User: How can a small helical protein cover a site where greasy side chains lie among charges, amides and loop backbone? The target is the molybdopterin synthase sulfur carrier subunit, and the binder is an 83-residue minibinder.

Target sequence: MHIKIKYFGQIAEITQLEEETLEFSKSLISELLEVLYSKYNSLKNIDFKIAQNQELVSIETELTGNEIALLPPFSGG

Starting binder: DPVTELDIVELLVKVAVKFLKANRDRFGNLEKLFEEFVKLSYRGANELFKASGEDRKLSKKERKRLRKLLREIFDWFVDALRQ

Here is the predicted structure of the unmutated complex.
């Protein structure tokens, strides 16, 4: 499936992208995060919230094939 | 327990959903609506501090940084609700 990821605030500075689309075959947000941590190692150092369909979700939530957003603390940058 | 920045971010996502859904008929004037969203968000964060027993409010520096994040949240939700 194709997952669109929105990178907010300081997370966009780490990724150098405001958004990204990844082809991803697994179903859990936690599994997607492992891919992102491998791609952007510095992301492991930031706590953030995750929203899907404009609702806060846990890392154990299934991807819906829509869009997720990574929402960081605001004073880090 | 002290209020964290992520507790505030969580509150603001909920405020955004409620506020923007209630104000869909005003999407013709997004600049005014954004300023109202920002003011509501600052009050919400300060009320969260008060509810947790903290004697503080958002500083000028914190409001400036939070406003940048609020723009991103606002735009994302407006785009979603226009569908």
């Amino acid at each position: 499936m194709h997952i669109k990821i929105k990178y907010f605030g300081q997370i966009a500075e780490i990724t150098q992208l405001e958004e990204e689309t990844l082809e991803f075959s697994k179903s859990l947000i936690s599994e997607l995060l492992e891919v992102l941590y491998s791609k952007y190692n510095s992301l492991k150092n930031i706590d953030f919230k995750i929203a899907q369909n404009q609702e806060l979700v846990s890392i154990e939530t299934e991807l819906t094939g829509n869009e997720i957003a990574l929402l960081p603390p605001f004073s880090g940058g | 327990d002290p209020v964290t920045e992520l507790d505030i971010v969580e509150l603001l996502v909920k405020v955004a959903v409620k506020f923007l859904k209630a104000n869909r008929d005003r999407f013709g004037n997004l600049e005014k609506l954004f300023e109202e969203f920002v003011k509501l968000s600052y009050r919400g964060a300060n009320e969260l501090f008060k509810a947790s027993g903290e004697d503080r409010k958002l500083s000028k520096k914190e409001r400036k940084r939070l406003r940048k994040l609020l723009r991103e949240i606002f735009d994302w939700f407006v785009d979603a609700l226009r569908q």

Expert: It has to offer both nonpolar surface and polar partners. The target presents Phe8, Lys49 and Leu71 on strands, and Gln54, Leu56 and the stretch from Pro72 to Ser75 in loops. The binder meets them with helices 1 and 3. All structures and binding effects discussed here are computed predictions, not measurements.

User: Compare each candidate with the incumbent, the best design so far. Tell me whether Leu6Trp + Ile8Met binds better or worse than the start.

Expert: Far worse, by prediction. In helix 1, binder Leu6 nestles against target Asp47, Phe48, Lys49, Pro72 and Pro73, while binder Ile8 meets target Phe74. The candidate has no reliable bound arrangement. Tryptophan may be too bulky for the leucine's niche, though the two mutations cannot be judged separately.

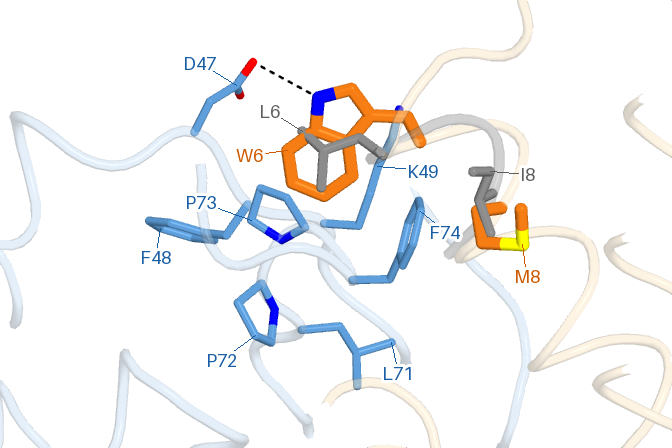
Leu6Trp + Ile8Met, with old side chains gray, new ones orange, and target residues including Phe48, Pro73 and Phe74 blue. Dashes in these pictures mark polar contacts in a single prediction; some don't hold up in repeat predictions, and the text doesn't count them.

User: Does Leu6Gln + Glu10Arg compromise recognition of the target?

Expert: Yes, predicted recognition is severely compromised, and the binder's placement becomes uncertain. Glutamine puts a polar amide where leucine packs. Binder Glu10, a turn along helix 1, normally forms a salt bridge with target Lys49, so arginine could replace attraction with repulsion.

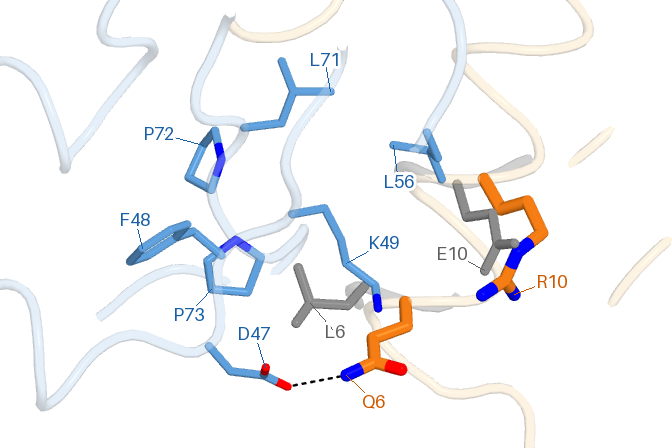
Leu6Gln + Glu10Arg beside target Phe48, Lys49, Leu56 and Pro73.

User: Is the Val13Lys + Arg65Tyr variant a weaker or stronger partner?

Expert: Much weaker, the predictions suggest, with no dependable complex to inspect. In the incumbent, Val13 rests on target Leu56, a poor neighbour for a charge. Binder Arg65, in helix 3, lies against target Phe74 and hydrogen-bonds to the target's Ser75 backbone, which a stiffer tyrosine might fail to reach.

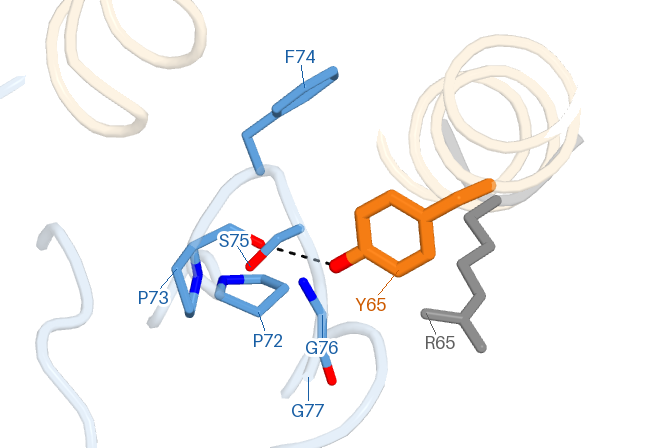
Arg65Tyr alongside target residues Pro72 to Gly77.

User: Tell me whether Glu5Ala + Glu72Ala leaves binding better or worse.

Expert: Far worse, as computed. Binder Glu5 hydrogen-bonds to the backbone of target Phe74 and Ser75 and to that serine's side chain. Binder Glu72 touches target Phe8 and bonds to the target's Gly9 backbone. A methyl group can make none of these bonds, which may be why no clear binding mode emerges.

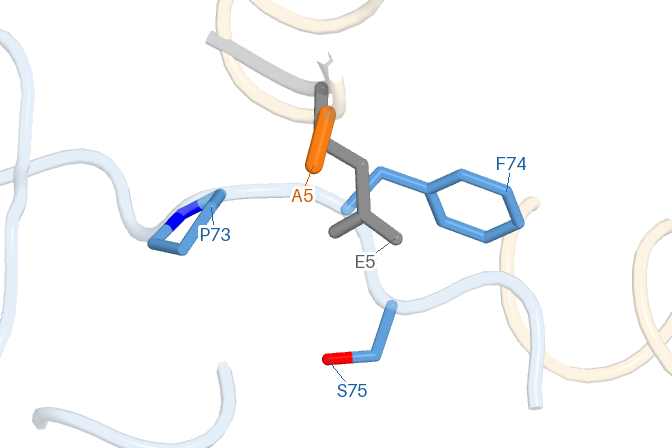
Glu5Ala facing target Pro73, Phe74 and Ser75.

User: Does Glu62Tyr + Trp76Gln compromise recognition?

Expert: Yes, modelled recognition suffers badly, and the docking is unreliable. Both positions are in helix 3, where the incumbent's Glu62 touches target Phe74. Its Trp76 spreads across target Lys6, Phe8, Ala51, Gln54 and Ala69 and hydrogen-bonds to target Glu67. Losing that broad ring is a plausible cause, though the tyrosine may contribute.

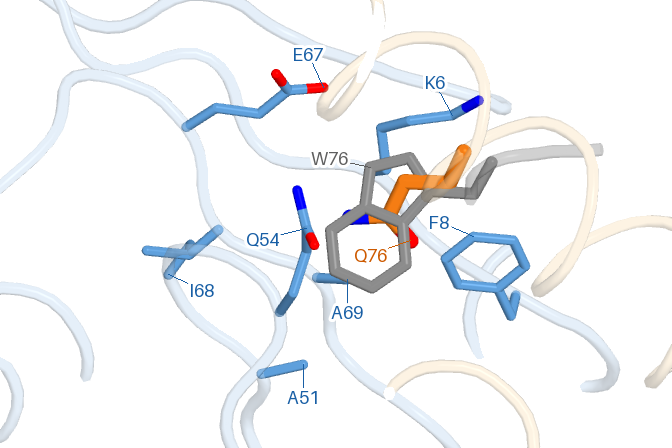
Trp76Gln among target Lys6, Phe8, Gln54, Glu67 and Ala69.

User: Is Ser41Val + Phe77Ile a weaker or stronger partner?

Expert: Stronger, it appears from the predictions, and it becomes the incumbent, carrying both mutations forward. Binder position 41, in helix 2, has no lasting target contact with either side chain. Binder Phe77 rests on target Gln54, which isoleucine only grazes. Binder Val9 and Val13 now reach target Leu71, while binder Leu6, Leu69 and Trp76 lose touch with target Pro72, Phe8 and Ala51, respectively. The helices may settle differently, but neither mutation can take sole credit.

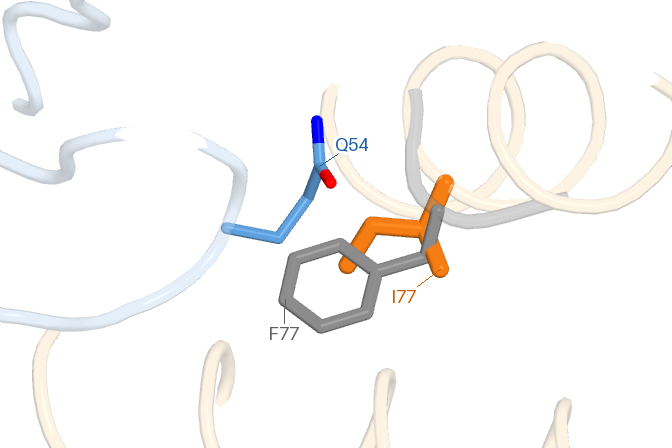
Phe77Ile next to target Gln54.

User: Tell me whether Glu72Tyr + Ile73Trp binds better or worse than this incumbent.

Expert: Far worse, by prediction. Tyrosine keeps the contact with target Phe8 but drops the bond to target Gly9. Binder Ile73 sits on target Phe8 and Leu71, whereas tryptophan leaves the phenylalanine and extends to target Ala51 and Gln54. Binder Val13 also loses target Leu71, so the larger rings may disturb the overall fit.

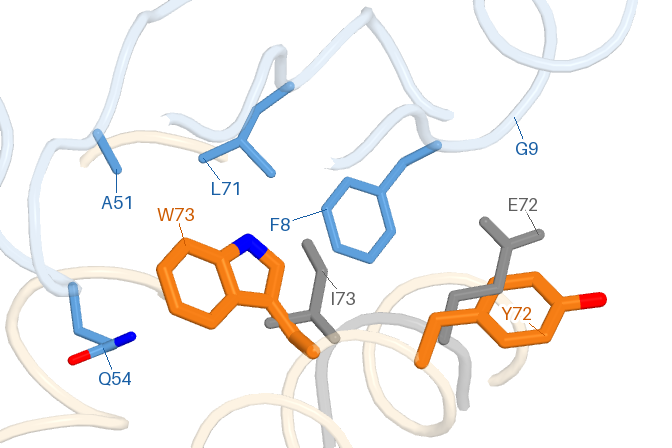
Glu72Tyr + Ile73Trp with target Phe8, Gly9, Ala51, Gln54 and Leu71.

User: Does Leu66Lys + Leu69Arg compromise recognition?

Expert: Yes, heavily, and the predictions offer no trustworthy complex. Both helix 3 leucines lie against target Phe74 in the incumbent. Charged replacements are costly to remove from water and probably make a poorer cover for that ring.

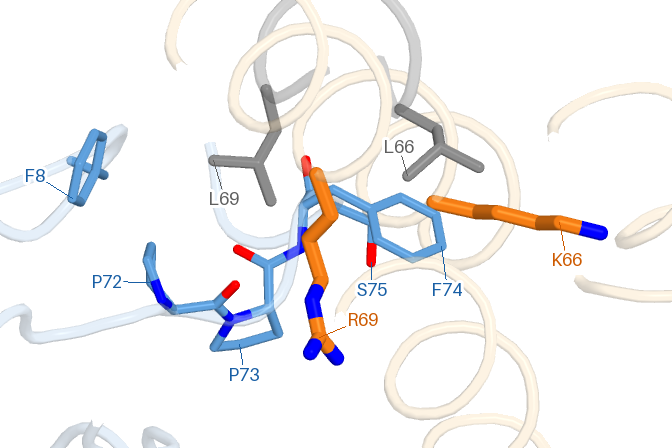
Leu66Lys + Leu69Arg laid onto the incumbent's pose, near target Phe8 and Phe74.

User: Is Glu5Ile + Leu66Tyr a weaker or stronger partner?

Expert: Much weaker, as modelled, with its position on the target unresolved. Isoleucine's side chain cannot replace the glutamate's hydrogen bonds to target Phe74 and Ser75, and tyrosine may crowd the same phenylalanine from helix 3.

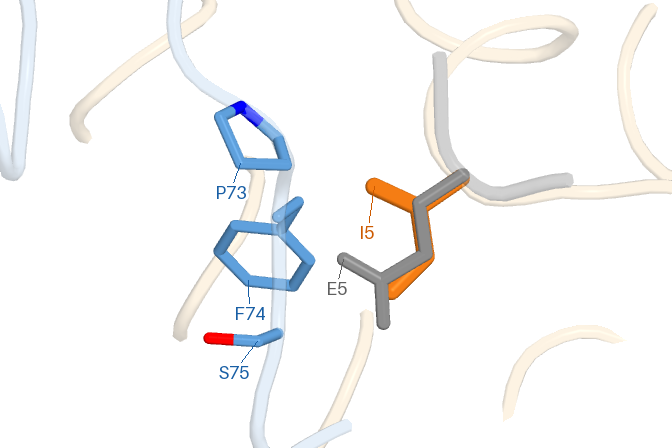
Glu5Ile beside target Pro73, Phe74 and Ser75.

User: Tell me whether Glu72Ile + Ile77Gln leaves binding better or worse.

Expert: Predicted binding is far worse. Glutamine gains a hydrogen bond to the backbone of target Gln54. Binder Ile72 still touches target Phe8 but cannot bond to target Gly9, and binder Val13 slips off target Leu71. The new bond apparently does not repay the losses.

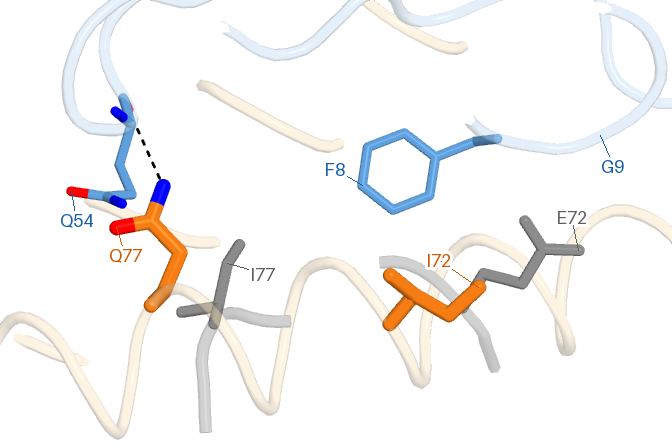
Glu72Ile + Ile77Gln near target Phe8, Gly9 and Gln54.

User: Does Asp7Glu + Gly44Ala compromise recognition?

Expert: No, computed recognition is essentially unaffected, and the incumbent stays. These modest changes, in helices 1 and 2, fall at positions that make no consistent contact with the target before or after.

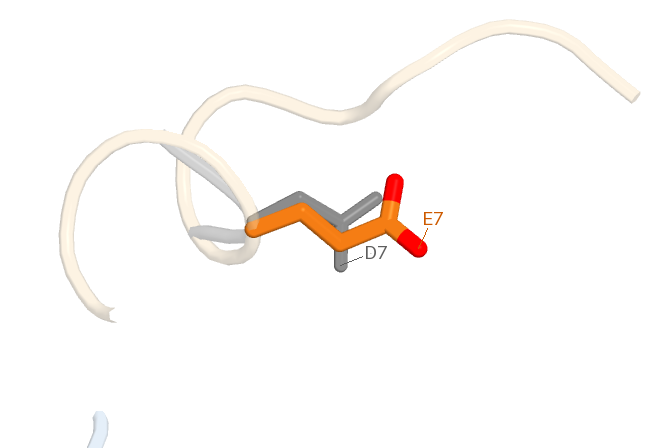
Asp7Glu, with no target residue near enough to be drawn.

User: Is Ile8Trp + Ala80Leu a weaker or stronger partner?

Expert: Much weaker, by prediction, without a convincing bound structure. The incumbent's Ile8 leans on target Phe74, and its Ala80, late in helix 3, just brushes target Gln54. Both mutations add bulk, perhaps more than the interface can accommodate.

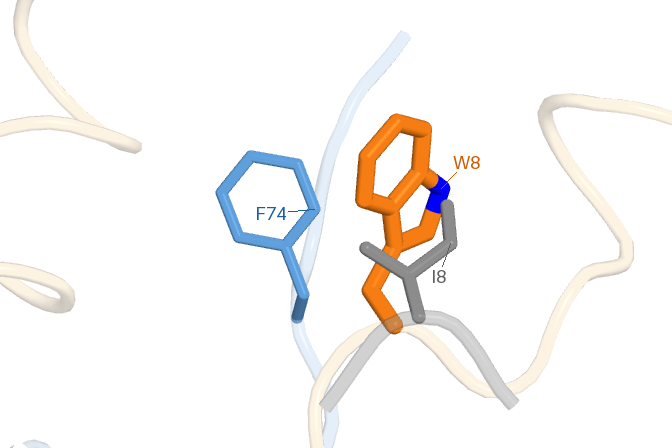
Ile8Trp next to target Phe74.

User: Tell me whether Leu6Met + Leu69Phe binds better or worse.

Expert: Neither; predicted binding looks about equal, so the incumbent stands. Flexible methionine keeps the leucine's neighbours and adds target Pro72. Phenylalanine stays on target Phe74 and also reaches that proline, while binder Ile73 loses target Leu71. These nonpolar replacements seem tolerated, at least together.

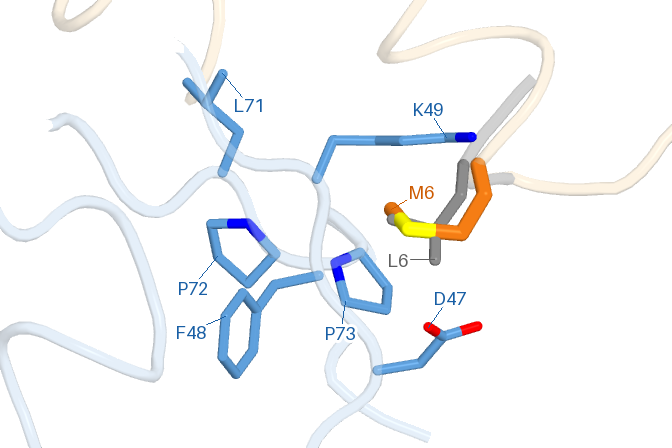
Leu6Met amid target Asp47, Phe48, Lys49, Pro72 and Pro73.

User: Does Glu10Asp + Glu62Arg compromise recognition?

Expert: Yes, recognition is expected to suffer. Aspartate still touches target Leu56 but loses the salt bridge to target Lys49, probably because it is a carbon shorter. Arginine trades a glancing contact with target Phe74 for a hydrogen bond to target Ser75. Binder Val9 now meets target Lys49, and binder Val13 leaves target Leu71. Keeping a charge need not preserve its pairing.

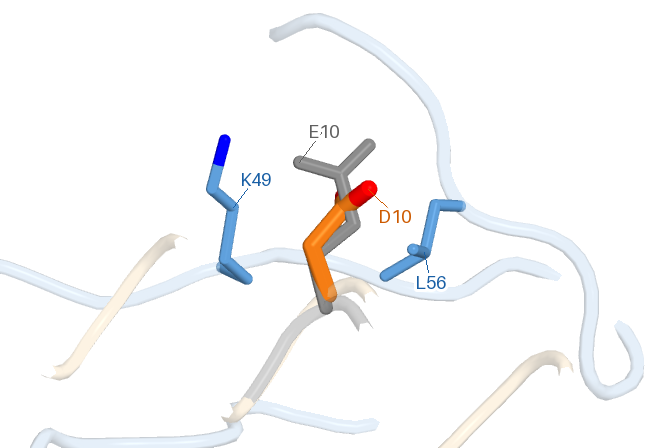
Glu10Asp with target Lys49 and Leu56.

User: Is Leu69Trp + Glu72Leu a weaker or stronger partner?

Expert: Much weaker, the predictions indicate. Tryptophan extends beyond target Phe74 to target Phe8, Leu71 and Pro72, but binder Val9 and Val13 lose target Leu71, and binder Arg65 loses target Phe74. Leucine forfeits the bond to target Gly9. The big ring may win its contacts at its neighbours' expense.

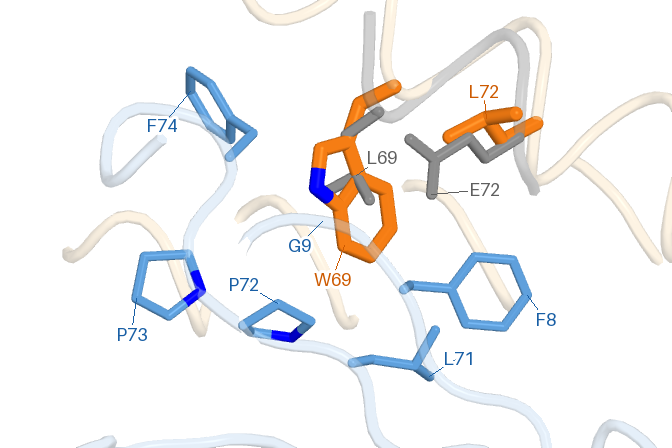
Leu69Trp + Glu72Leu near target Phe8, Gly9, Leu71 and Phe74.

User: Tell me whether Leu6Phe + Ile8Leu leaves binding better or worse.

Expert: Far worse, as computed. Both residues keep their target neighbours, so their own contacts do not explain it. Elsewhere, binder Glu5 loses its bond to the target's Phe74 backbone, binder Glu10 its salt bridge, and binder Val13 its hold on target Leu71. With binder Val9 now touching target Pro73 and Phe74, this suggests that helix 1 shifts.

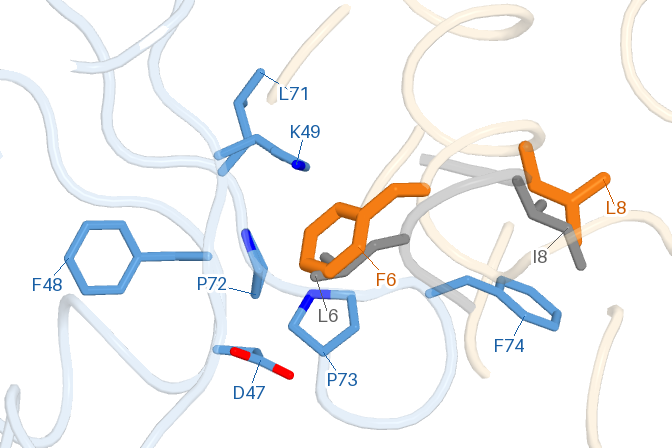
Leu6Phe + Ile8Leu beside target Phe48, Lys49, Pro73 and Phe74.

User: Does Leu12Ala + Lys39Glu compromise recognition?

Expert: No, predicted recognition improves, and this candidate becomes the incumbent. Neither position 12 in helix 1 nor position 39 in helix 2 holds a persistent target contact, before or after. Yet binder Leu6 regains target Pro72, and binder Leu69 regains target Phe8. The effect is presumably indirect, perhaps through the binder's own packing or charge.

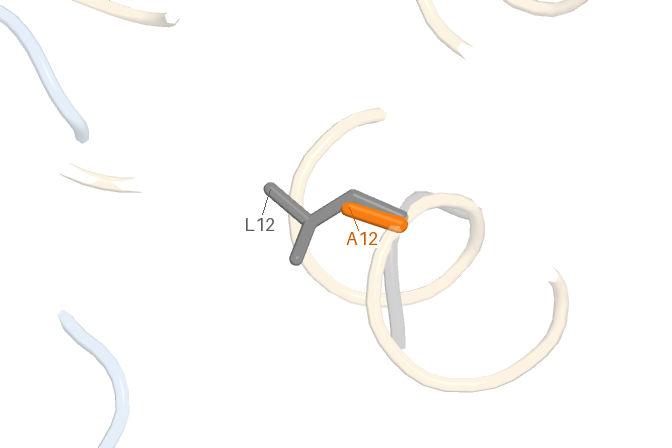
Leu12Ala, with no target residue within drawing distance.

User: Is Glu5Arg + Glu10Phe a weaker or stronger partner than that?

Expert: Weaker, as modelled. Arginine keeps the backbone bond to target Phe74 and reaches target Gly76, but gives up the bonds to target Ser75. Phenylalanine lies against target Lys49 and Leu56 with no charge to pair. Binder Leu69 and Ile73 also come off target Phe8, and gains elsewhere seem not to compensate.

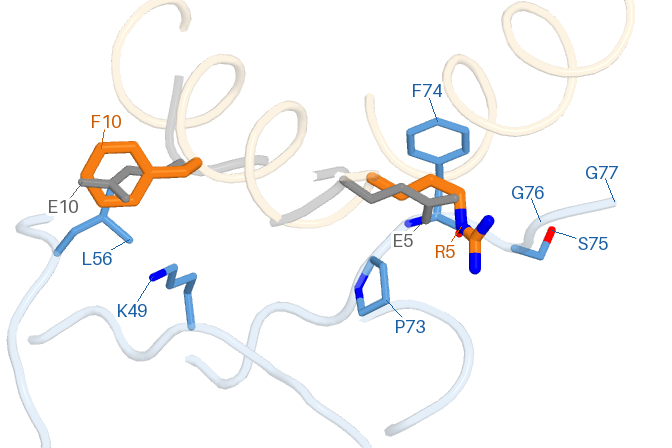
Glu5Arg + Glu10Phe with target Lys49, Leu56 and Pro73 to Gly77.

User: Which design is best overall?

Expert: The one carrying Leu12Ala + Lys39Glu + Ser41Val + Phe77Ile. It is predicted to bind far better than the start, with a confidently modelled interface.

Its sequence: DPVTELDIVELAVKVAVKFLKANRDRFGNLEKLFEEFVELVYRGANELFKASGEDRKLSKKERKRLRKLLREIFDWIVDALRQ

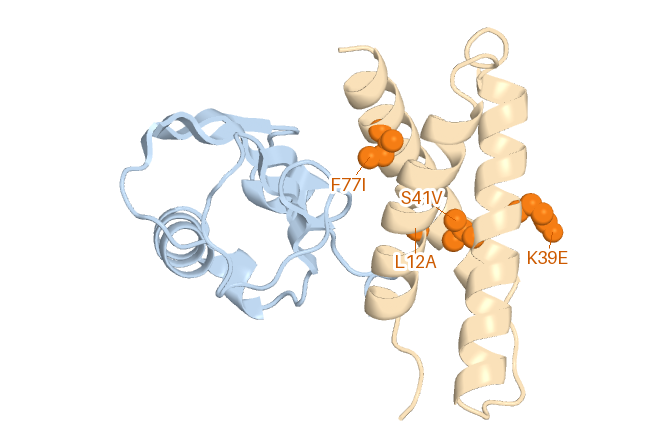
The whole final complex, with the target pale blue, the binder pale orange, and side chains that differ from the start as orange spheres.

User: What does this target want from a binder?

Expert: The predictions favor glutamates at binder positions 5, 10 and 72, reaching the target's Phe74 and Ser75 loop, Lys49 and Gly9 backbone, respectively. They favor moderate nonpolar side chains between these anchors: leucine or methionine at 6, valines at 9 and 13 on target Leu71, and isoleucine at 73 on target Phe8. Binder Ile8, Arg65, Leu66 and leucine or phenylalanine at 69 surround target Phe74, while binder Trp76 covers the strands, with isoleucine beside it at 77.

Because the mutations come in pairs, each single-position preference is an inference. Residues away from the interface appear worth varying. The predictions argue against removing or shortening the anchoring glutamates, putting charges or amides in place of nonpolar contacts, and forcing tryptophan into binder positions 6, 8, 69 or 73.